Designing a minibinder against a ribosomal protein L11 family member

Our target is a eukaryotic ribosomal protein L11 C-terminal domain-containing protein. The site we are interested in spans several helices, a neighbouring loop and a patch of strands, and the binder is a helical miniprotein of 64 residues.

Here is the target sequence: MPPKFDPSQVVDVFVRVTGGEVGAASSLAPKIGPLGLSPKKIGEDIAKETAKDWKGLRVTVKLTVQNRQAKVTVVPSAAALVIKALKEPERDRKKTKNIKHNGNISLDDVVEIAKVMRTRSMAKELAGTVKEILGTCVSVGCTVDGKDPKDLQQEISDGDVEVPQD

And here is the starting binder: GPTPLEEFFRFLERNGIDLEELYRRYSPYRDNFLLFLDMIEDFLDEHPEIRRALEEFKREYRRR

Predicted starting complex, target first:
């Protein structure tokens, strides 16, 4: 009888990476070696796919595996999208673990991030997802339109700031 | 009504997965499911069975 692994079946594997970096084979091999994939080749594919938009950011990638090949898709976190919108340069995270971002993004940036995250949000309306992204801005430490993101959350709840319906 | 985070932990319980300490740690964020997901990304990387449960939960939640 064949083993449980069937190369023709589609399998999704999620891995966390630093964008643009070829990760250590030792961290990747346990997840993909049993699927017949080369950790070296897949590591290079991941680095290539994450280099343009995600360089230096911790991101999750989805590997869609079939027939001993993998398609790499970036699955961005809300924090990664906020940090990218702040246009934060690459940082050596090993030296400074608790970096707070002092920057500012626009509410329009927040709305666009919320649209990207809409399918992962469980909120019924886009406004709910926007308030979730504002909560991420609190955690990151940035301002939005020069305001405390908590104030914007309240203004949206009060109807003083309008968010597009979707 | 229960938040999506609360419903996720109820889903885990139904499937025999008890993460009470994780719930206690993140219950202050119960109104922000996306922030919760950000905070547990490394945990999910280390626990593929929980990642699988999350993906199944999302499919069930969407059917509503």
């Amino acid at each position: 009888m064949p083993p449980k692994f069937d190369p023709s079946q589609v399998v999704d594997v999620f891995v966390r990476v630093t964008g643009g970096e070829v990760g250590a084979a030792s961290s990747l091999a346990p997840k993909i070696g049993p699927l017949g994939l080369s950790p070296k080749k897949i590591g290079e594919d991941i680095a290539k796919e994450t280099a343009k938009d995600w360089k230096g950011l911790r991101v999750t990638v989805k590997l869609t595996v079939q027939n001993r090949q993998a398609k790499v898709t970036v699955v961005p976190s809300a924090a990664a999208l906020v940090i990218k919108a702040l246009k934060e340069p690459e940082r050596d995270r090993k030296k400074t673990k608790n970096i707070k971002h002092n920057g500012n993004i626009s509410l329009d940036d927040v709305v666009e991030i919320a649209k990207v995250m809409r399918t992962r949000s469980m909120a019924k309306e886009l406004a709910g997802t926007v308030k979730e992204i504002l909560g991420t801005c609190v955690s990151v430490g940035c301002t939005v339109d020069g305001k405390d993101p908590k104030d914007l959350q309240q203004e949206i709840s009060d109807g003083d700031v309008e968010v597009p319906q979707d | 009504g229960p938040t999506p985070l609360e419903e996720f932990f109820r889903f885990l319980e139904r499937n025999g997965i008890d993460l009470e300490e994780l719930y206690r740690r993140y219950s202050p964020y119960r109104d922000n499911f996306l922030l919760f997901l950000d905070m547990i990304e490394d945990f999910l990387d280390e626990h593929p069975e929980i990642r699988r449960a999350l993906e199944e939960f999302k499919r069930e939640y969407r059917r509503r």

On one side of the site, target residues R120, M122 and E132 meet the beginning of the binder's third helix, with the first and fourth helices close by. The third helix then runs past target S77, A78 and A79 toward a strand carrying F14 and R16.

All structures and binding outcomes here come from computation, and none from experiment. We compare each variant with the reference, meaning the best design so far, which is initially the starting binder.

We begin with P to W at position 4, in the first helix, where the proline rests against target M122. Predicted affinity is essentially unchanged, so we keep the reference. The tryptophan also touches M122, while binder L34 loses a backbone hydrogen bond to target E132. The extra bulk seems to bring no net benefit.

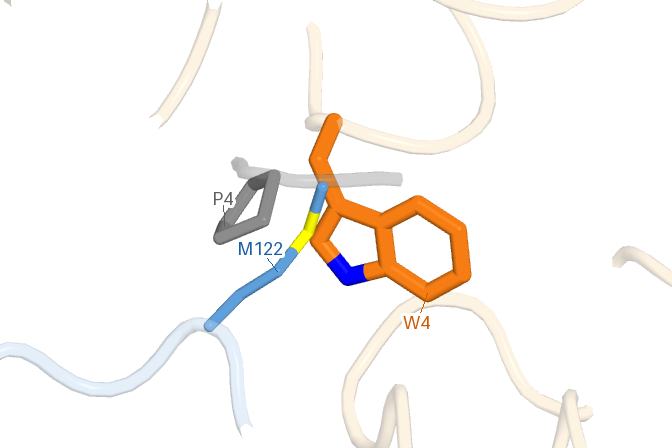
P to W at position 4 beside target M122, with the old side chain in gray, the new one in orange and target residues in blue. Each close-up shows one of several predicted models, with close polar atoms joined by dashes; the text goes by what most predictions agree on, which may be fewer bonds.

Next is L to Y at position 35, in the third helix, where the leucine only grazes target G135, T136 and S139. This variant is a poorer predicted binder. It cannot be placed reliably on the target, so we can only suspect that tyrosine is too large to lie against that helix.

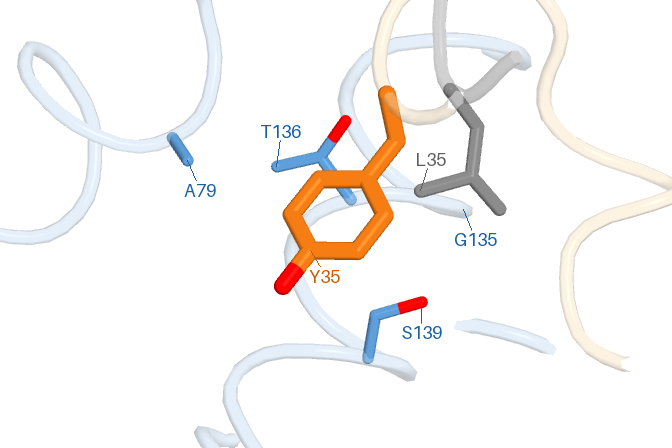
L to Y at position 35, with target A79, G135, T136 and S139.

Now consider F to Q at position 33, at the start of the third helix. The phenylalanine lies against target M122, and its backbone hydrogen bonds to target E132. Predicted affinity decreases. The bound arrangement is uncertain, but a flexible, polar glutamine is plausibly a poorer partner for methionine than an aromatic ring is.

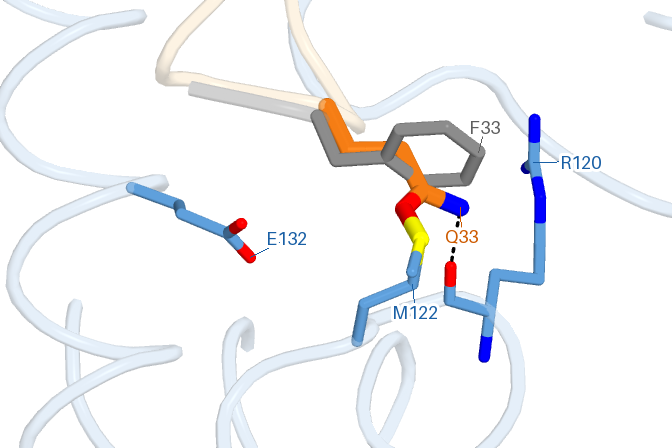
F to Q at position 33, with target R120, M122 and E132.

We return to the proline beside target M122, with P to L at position 4. The variant is predicted to bind more weakly, and no dependable complex emerges. Since the larger tryptophan is tolerated here, size is an unlikely cause, and the contacts leave the result unexplained.

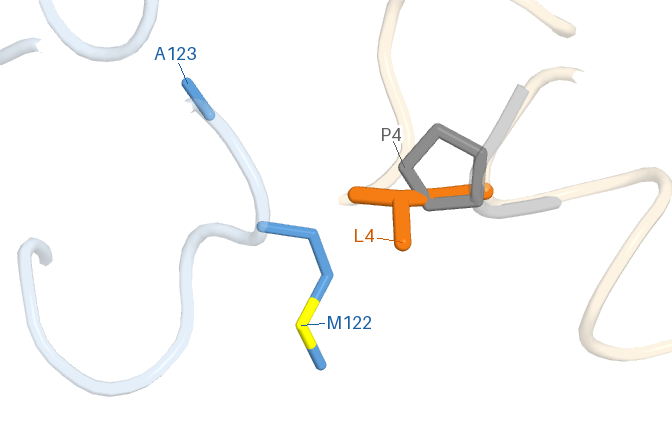
P to L at position 4, overlaid on the reference pose, with target M122 and A123.

In the fourth helix, Y to A at position 61 replaces another residue that leans on target M122. The result is a poorer predicted binder. Its position on the target is unresolved, though alanine presumably leaves bare some of the methionine that the ring covers.

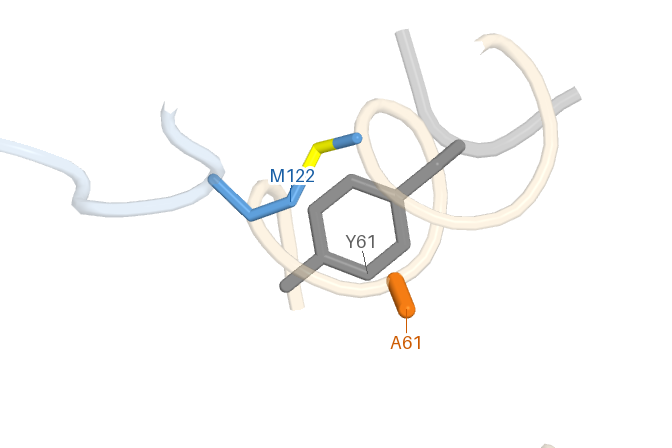
Y to A at position 61, overlaid on the reference pose, with target M122.

The next variant combines E to N at position 41 with E to R at position 55. Binder E41, in the third helix, lies against target R16 and forms a salt bridge with it, while E55, in the fourth, just brushes target F14. Predicted affinity decreases sharply, and we have no trustworthy pose. A more positive binder may suit this arginine-rich site badly, but we cannot separate the two mutations.

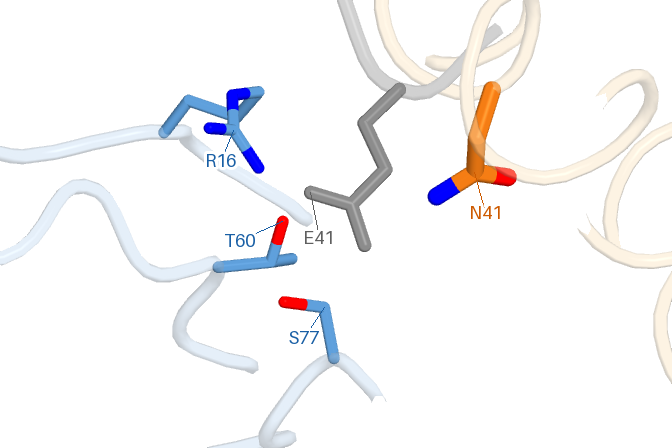
E to N at position 41, overlaid on the reference pose, with target R16, T60 and S77.

Now take F to W at position 33, again replacing the ring that sits on target M122. This variant is predicted to bind far more tightly and becomes the reference. Tryptophan keeps the M122 contact and the backbone bond to target E132, and adds a hydrogen bond to the backbone of target R120. Nearby, binder D38 shifts from target A78 toward S77 and A79, and binder K58 loses touch with M122. The likely advantage is that an indole offers both an aromatic face and a hydrogen bond donor, whereas phenylalanine offers only the face.

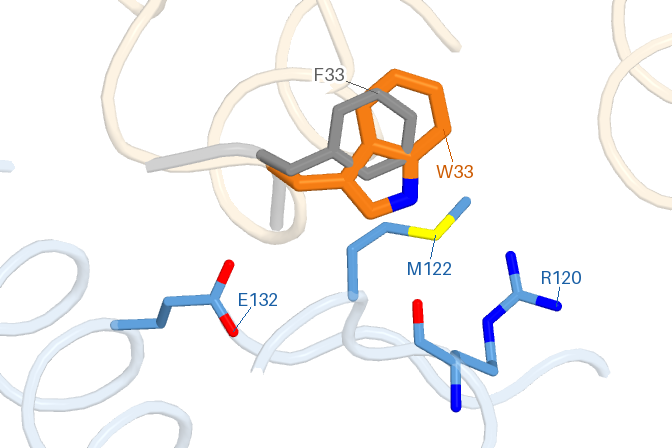
F to W at position 33, with target R120, M122 and E132.

With W33 in place, we pair R to F at position 51 with Y to F at position 61. These fourth-helix residues touch target F14 and M122, respectively. The variant is a much poorer predicted binder. Both new rings keep those partners, and some contacts appear elsewhere, but binder L34 loses its hydrogen bond to target E132 and binder D38 loosens its hold on target S77 and A79. Those losses may matter, although neither mutation can be blamed alone.

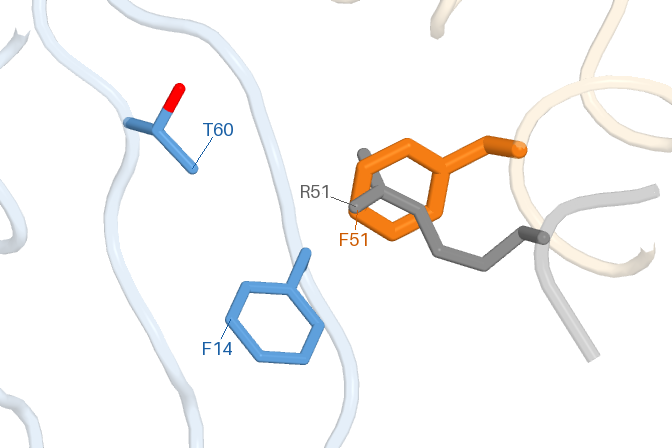
R to F at position 51, with target F14 and T60.

Toward the end of the third helix, D to V at position 45 replaces an aspartate that forms a salt bridge with target K31. Predicted affinity increases, and we carry the valine forward. It nestles against target F14 and R16. Binder W33, E41 and F57 gain contacts with target S121, T60 and M122, respectively, while binder D38 gives up some of its own. Covering the nonpolar ring of F14 and the stem of R16 is probably worth more than a salt bridge that competes with water.

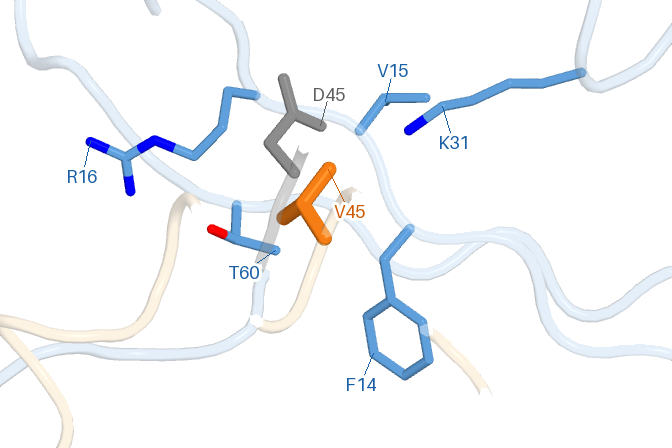
D to V at position 45, with target F14, V15, R16, K31 and T60.

Next comes W to Q at position 33. The tryptophan now touches target S121 and M122 and bonds to the backbone of R120. This variant is predicted to bind far more weakly. Glutamine retains only the backbone bond to target E132, and binder F57 also parts from M122. Glutamine can donate hydrogen bonds too, so the ring appears important both for packing and for positioning the donor.

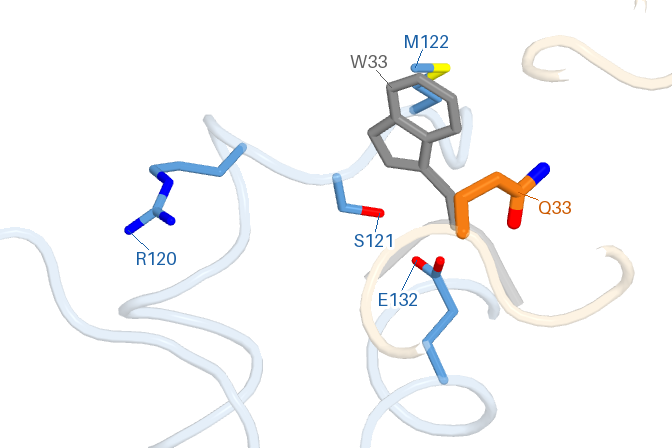
W to Q at position 33, with target R120, S121, M122 and E132.

Then we have R to P at position 30, a loop residue with no lasting target contact, together with V to D at position 45, where valine covers target F14 and R16. Predicted affinity decreases steeply. The aspartate touches R16 and regains the salt bridge to target K31, but leaves F14. Other salt bridges form, while binder W33 and L34 lose their backbone bonds to target E132. This agrees with the earlier preference for valine, though proline may also distort the loop leading into those residues.

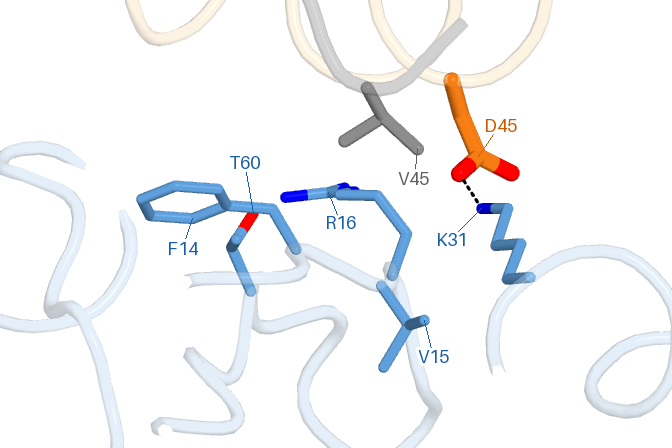
V to D at position 45, with target F14, V15, R16, K31 and T60.

In the middle of the third helix, D to I at position 38 replaces a residue that hydrogen bonds to the backbone of target A79. We get a far poorer predicted binder, with no well-defined placement. Aspartate is well suited to accepting hydrogen bonds from exposed amides at the start of a helix, and isoleucine would probably cover that spot without satisfying it.

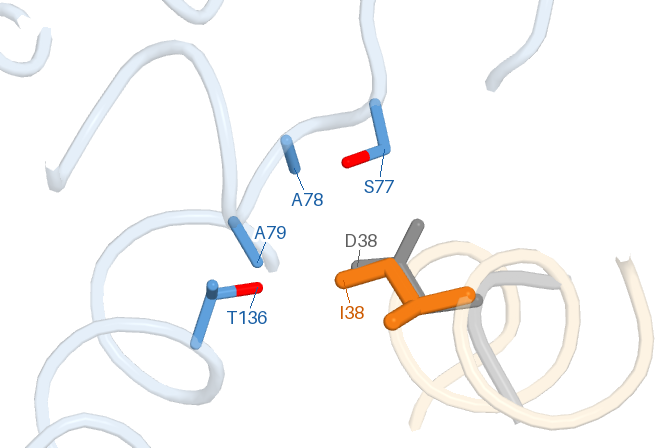
D to I at position 38, with target S77, A78, A79 and T136.

Another variant joins L to R at position 35 with D to P at position 38. In the reference, the leucine touches target S139 and the aspartate bonds to target A79. It is predicted to bind much more weakly, and its pose is uncertain. Arginine could crowd the target helix, while proline could kink the binder's helix as well as removing the carboxylate. Either or both may be responsible.

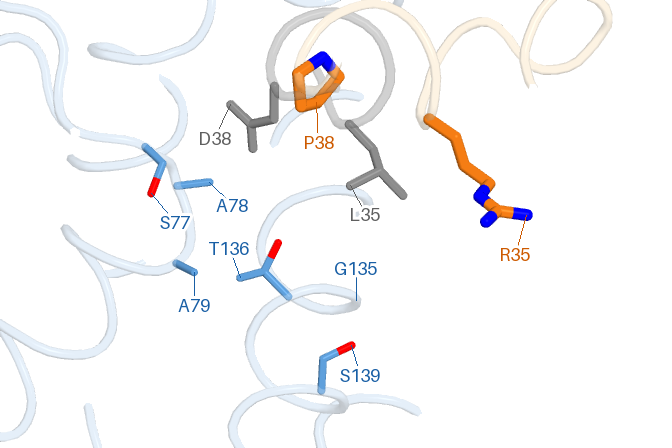
L to R at position 35 and D to P at position 38, with target S77, A78, A79, G135, T136 and S139.

Now we take D to F at position 38 with D to Y at position 42. These aspartates, a helical turn apart, engage the backbone of target A79 and the charge of target R16. There is a large decrease in predicted affinity. We have no reliable geometry, but aromatic rings seem unlikely to reproduce either polar interaction. The separate cost at position 42 is unknown.

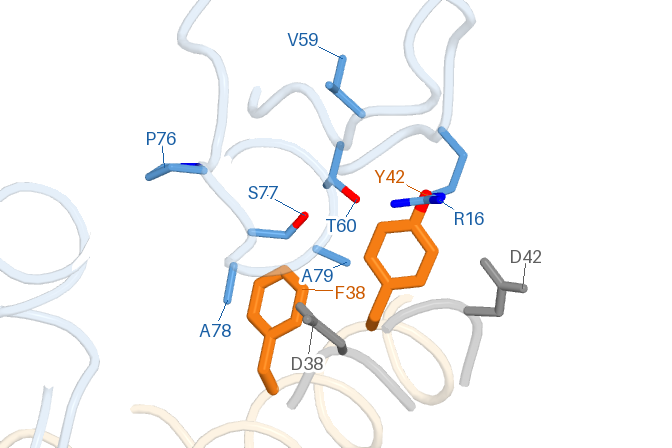
D to F at position 38 and D to Y at position 42, overlaid on the reference pose, with target R16, T60, S77, A78 and A79.

Back in the fourth helix, R to Q at position 51 changes the residue lying against target F14. The variant is a poorer predicted binder. Glutamine still reaches F14, binder E41 trades target T60 for a salt bridge with R16, and binder V45 picks up target V15. Arginine's long, flat-tipped, positive side chain may suit the aromatic ring better, but the contacts do not settle this.

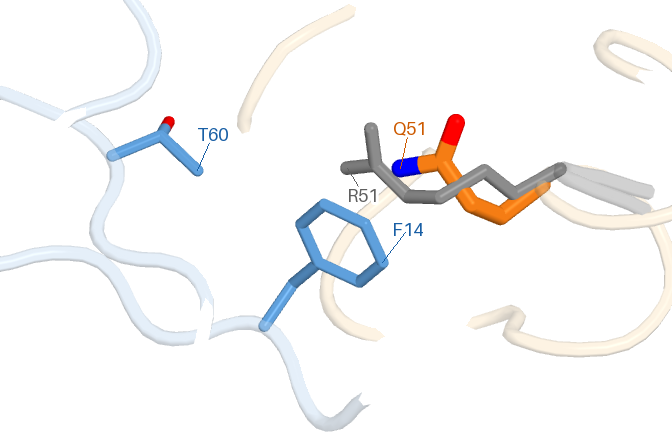
R to Q at position 51, with target F14 and T60.

Consider next S to Y at position 27 with K to E at position 58. The serine, in the second helix, makes no persistent target contact, and the lysine, in the fourth, touches target M122. This is a better predicted binder, and both mutations enter the reference. Glutamate keeps the M122 contact and forms a salt bridge with target R120. Binder L37 also meets R120, binder D38 recovers contacts with target S77 and A79, and binder W33 leaves target S121. Charge complementarity is the natural inference, but the tyrosine, which stays off the target, could contribute through the binder's fold.

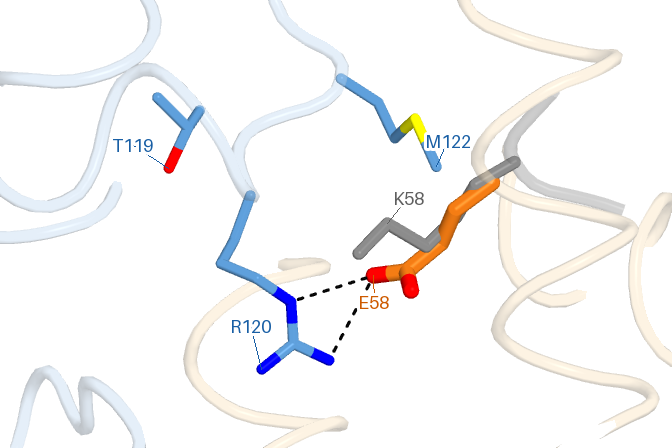
K to E at position 58, with target T119, R120 and M122.

We then combine W to E at position 33 with D to L at position 38. The tryptophan engages target R120, M122 and E132, and the aspartate bonds to target S77 and A79. The variant is predicted to bind far more weakly, without a convincing bound arrangement. It puts a charge where a ring meets methionine and a hydrocarbon where hydrogen bonds form, so both mutations plausibly contribute.

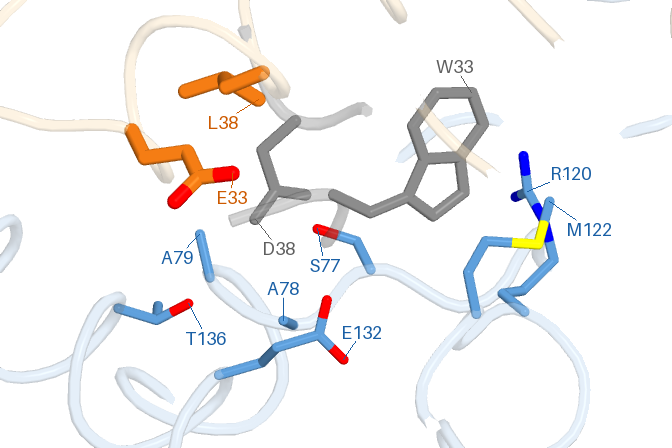
W to E at position 33 and D to L at position 38, overlaid on the reference pose, with target S77, A79, R120, M122 and E132.

The best design overall therefore carries S to Y at position 27, F to W at position 33, D to V at position 45 and K to E at position 58. It is predicted to bind far more tightly than the start, and its interface is modelled with confidence.

Here is its sequence: GPTPLEEFFRFLERNGIDLEELYRRYYPYRDNWLLFLDMIEDFLVEHPEIRRALEEFEREYRRR

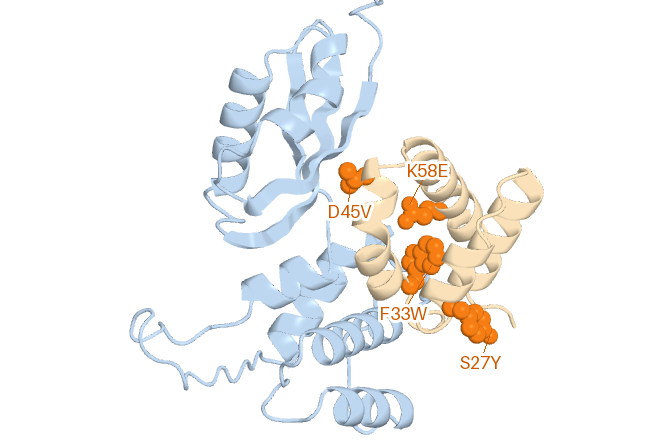
The whole final complex, with the target in pale blue, the binder in pale orange and the side chains that differ from the start as orange spheres.

So what does this target want? The predictions favor an interface carried mainly by the binder's third helix. Position 33 prefers tryptophan, which covers target M122 and bonds to the backbone of R120, while binder N32, W33 and L34 hold target E132. Position 38 favors aspartate against target S77 and A79, and position 45 favors nonpolar valine against target F14 and R16. In the fourth helix, the predictions support arginine at 51 beside target F14 and tyrosine at 61 beside target M122. Acidic residues at 41, 42 and 58 also appear to suit this basic site, although that evidence comes from paired mutations.

For predicted affinity, the things to avoid are glutamine at 33 or 51, a hydrophobic residue at 38, tyrosine at 35, alanine at 61 and leucine at 4. Overall, the predictions favor hydrogen bond partners where the target exposes its backbone, and close packing around its F14 and M122.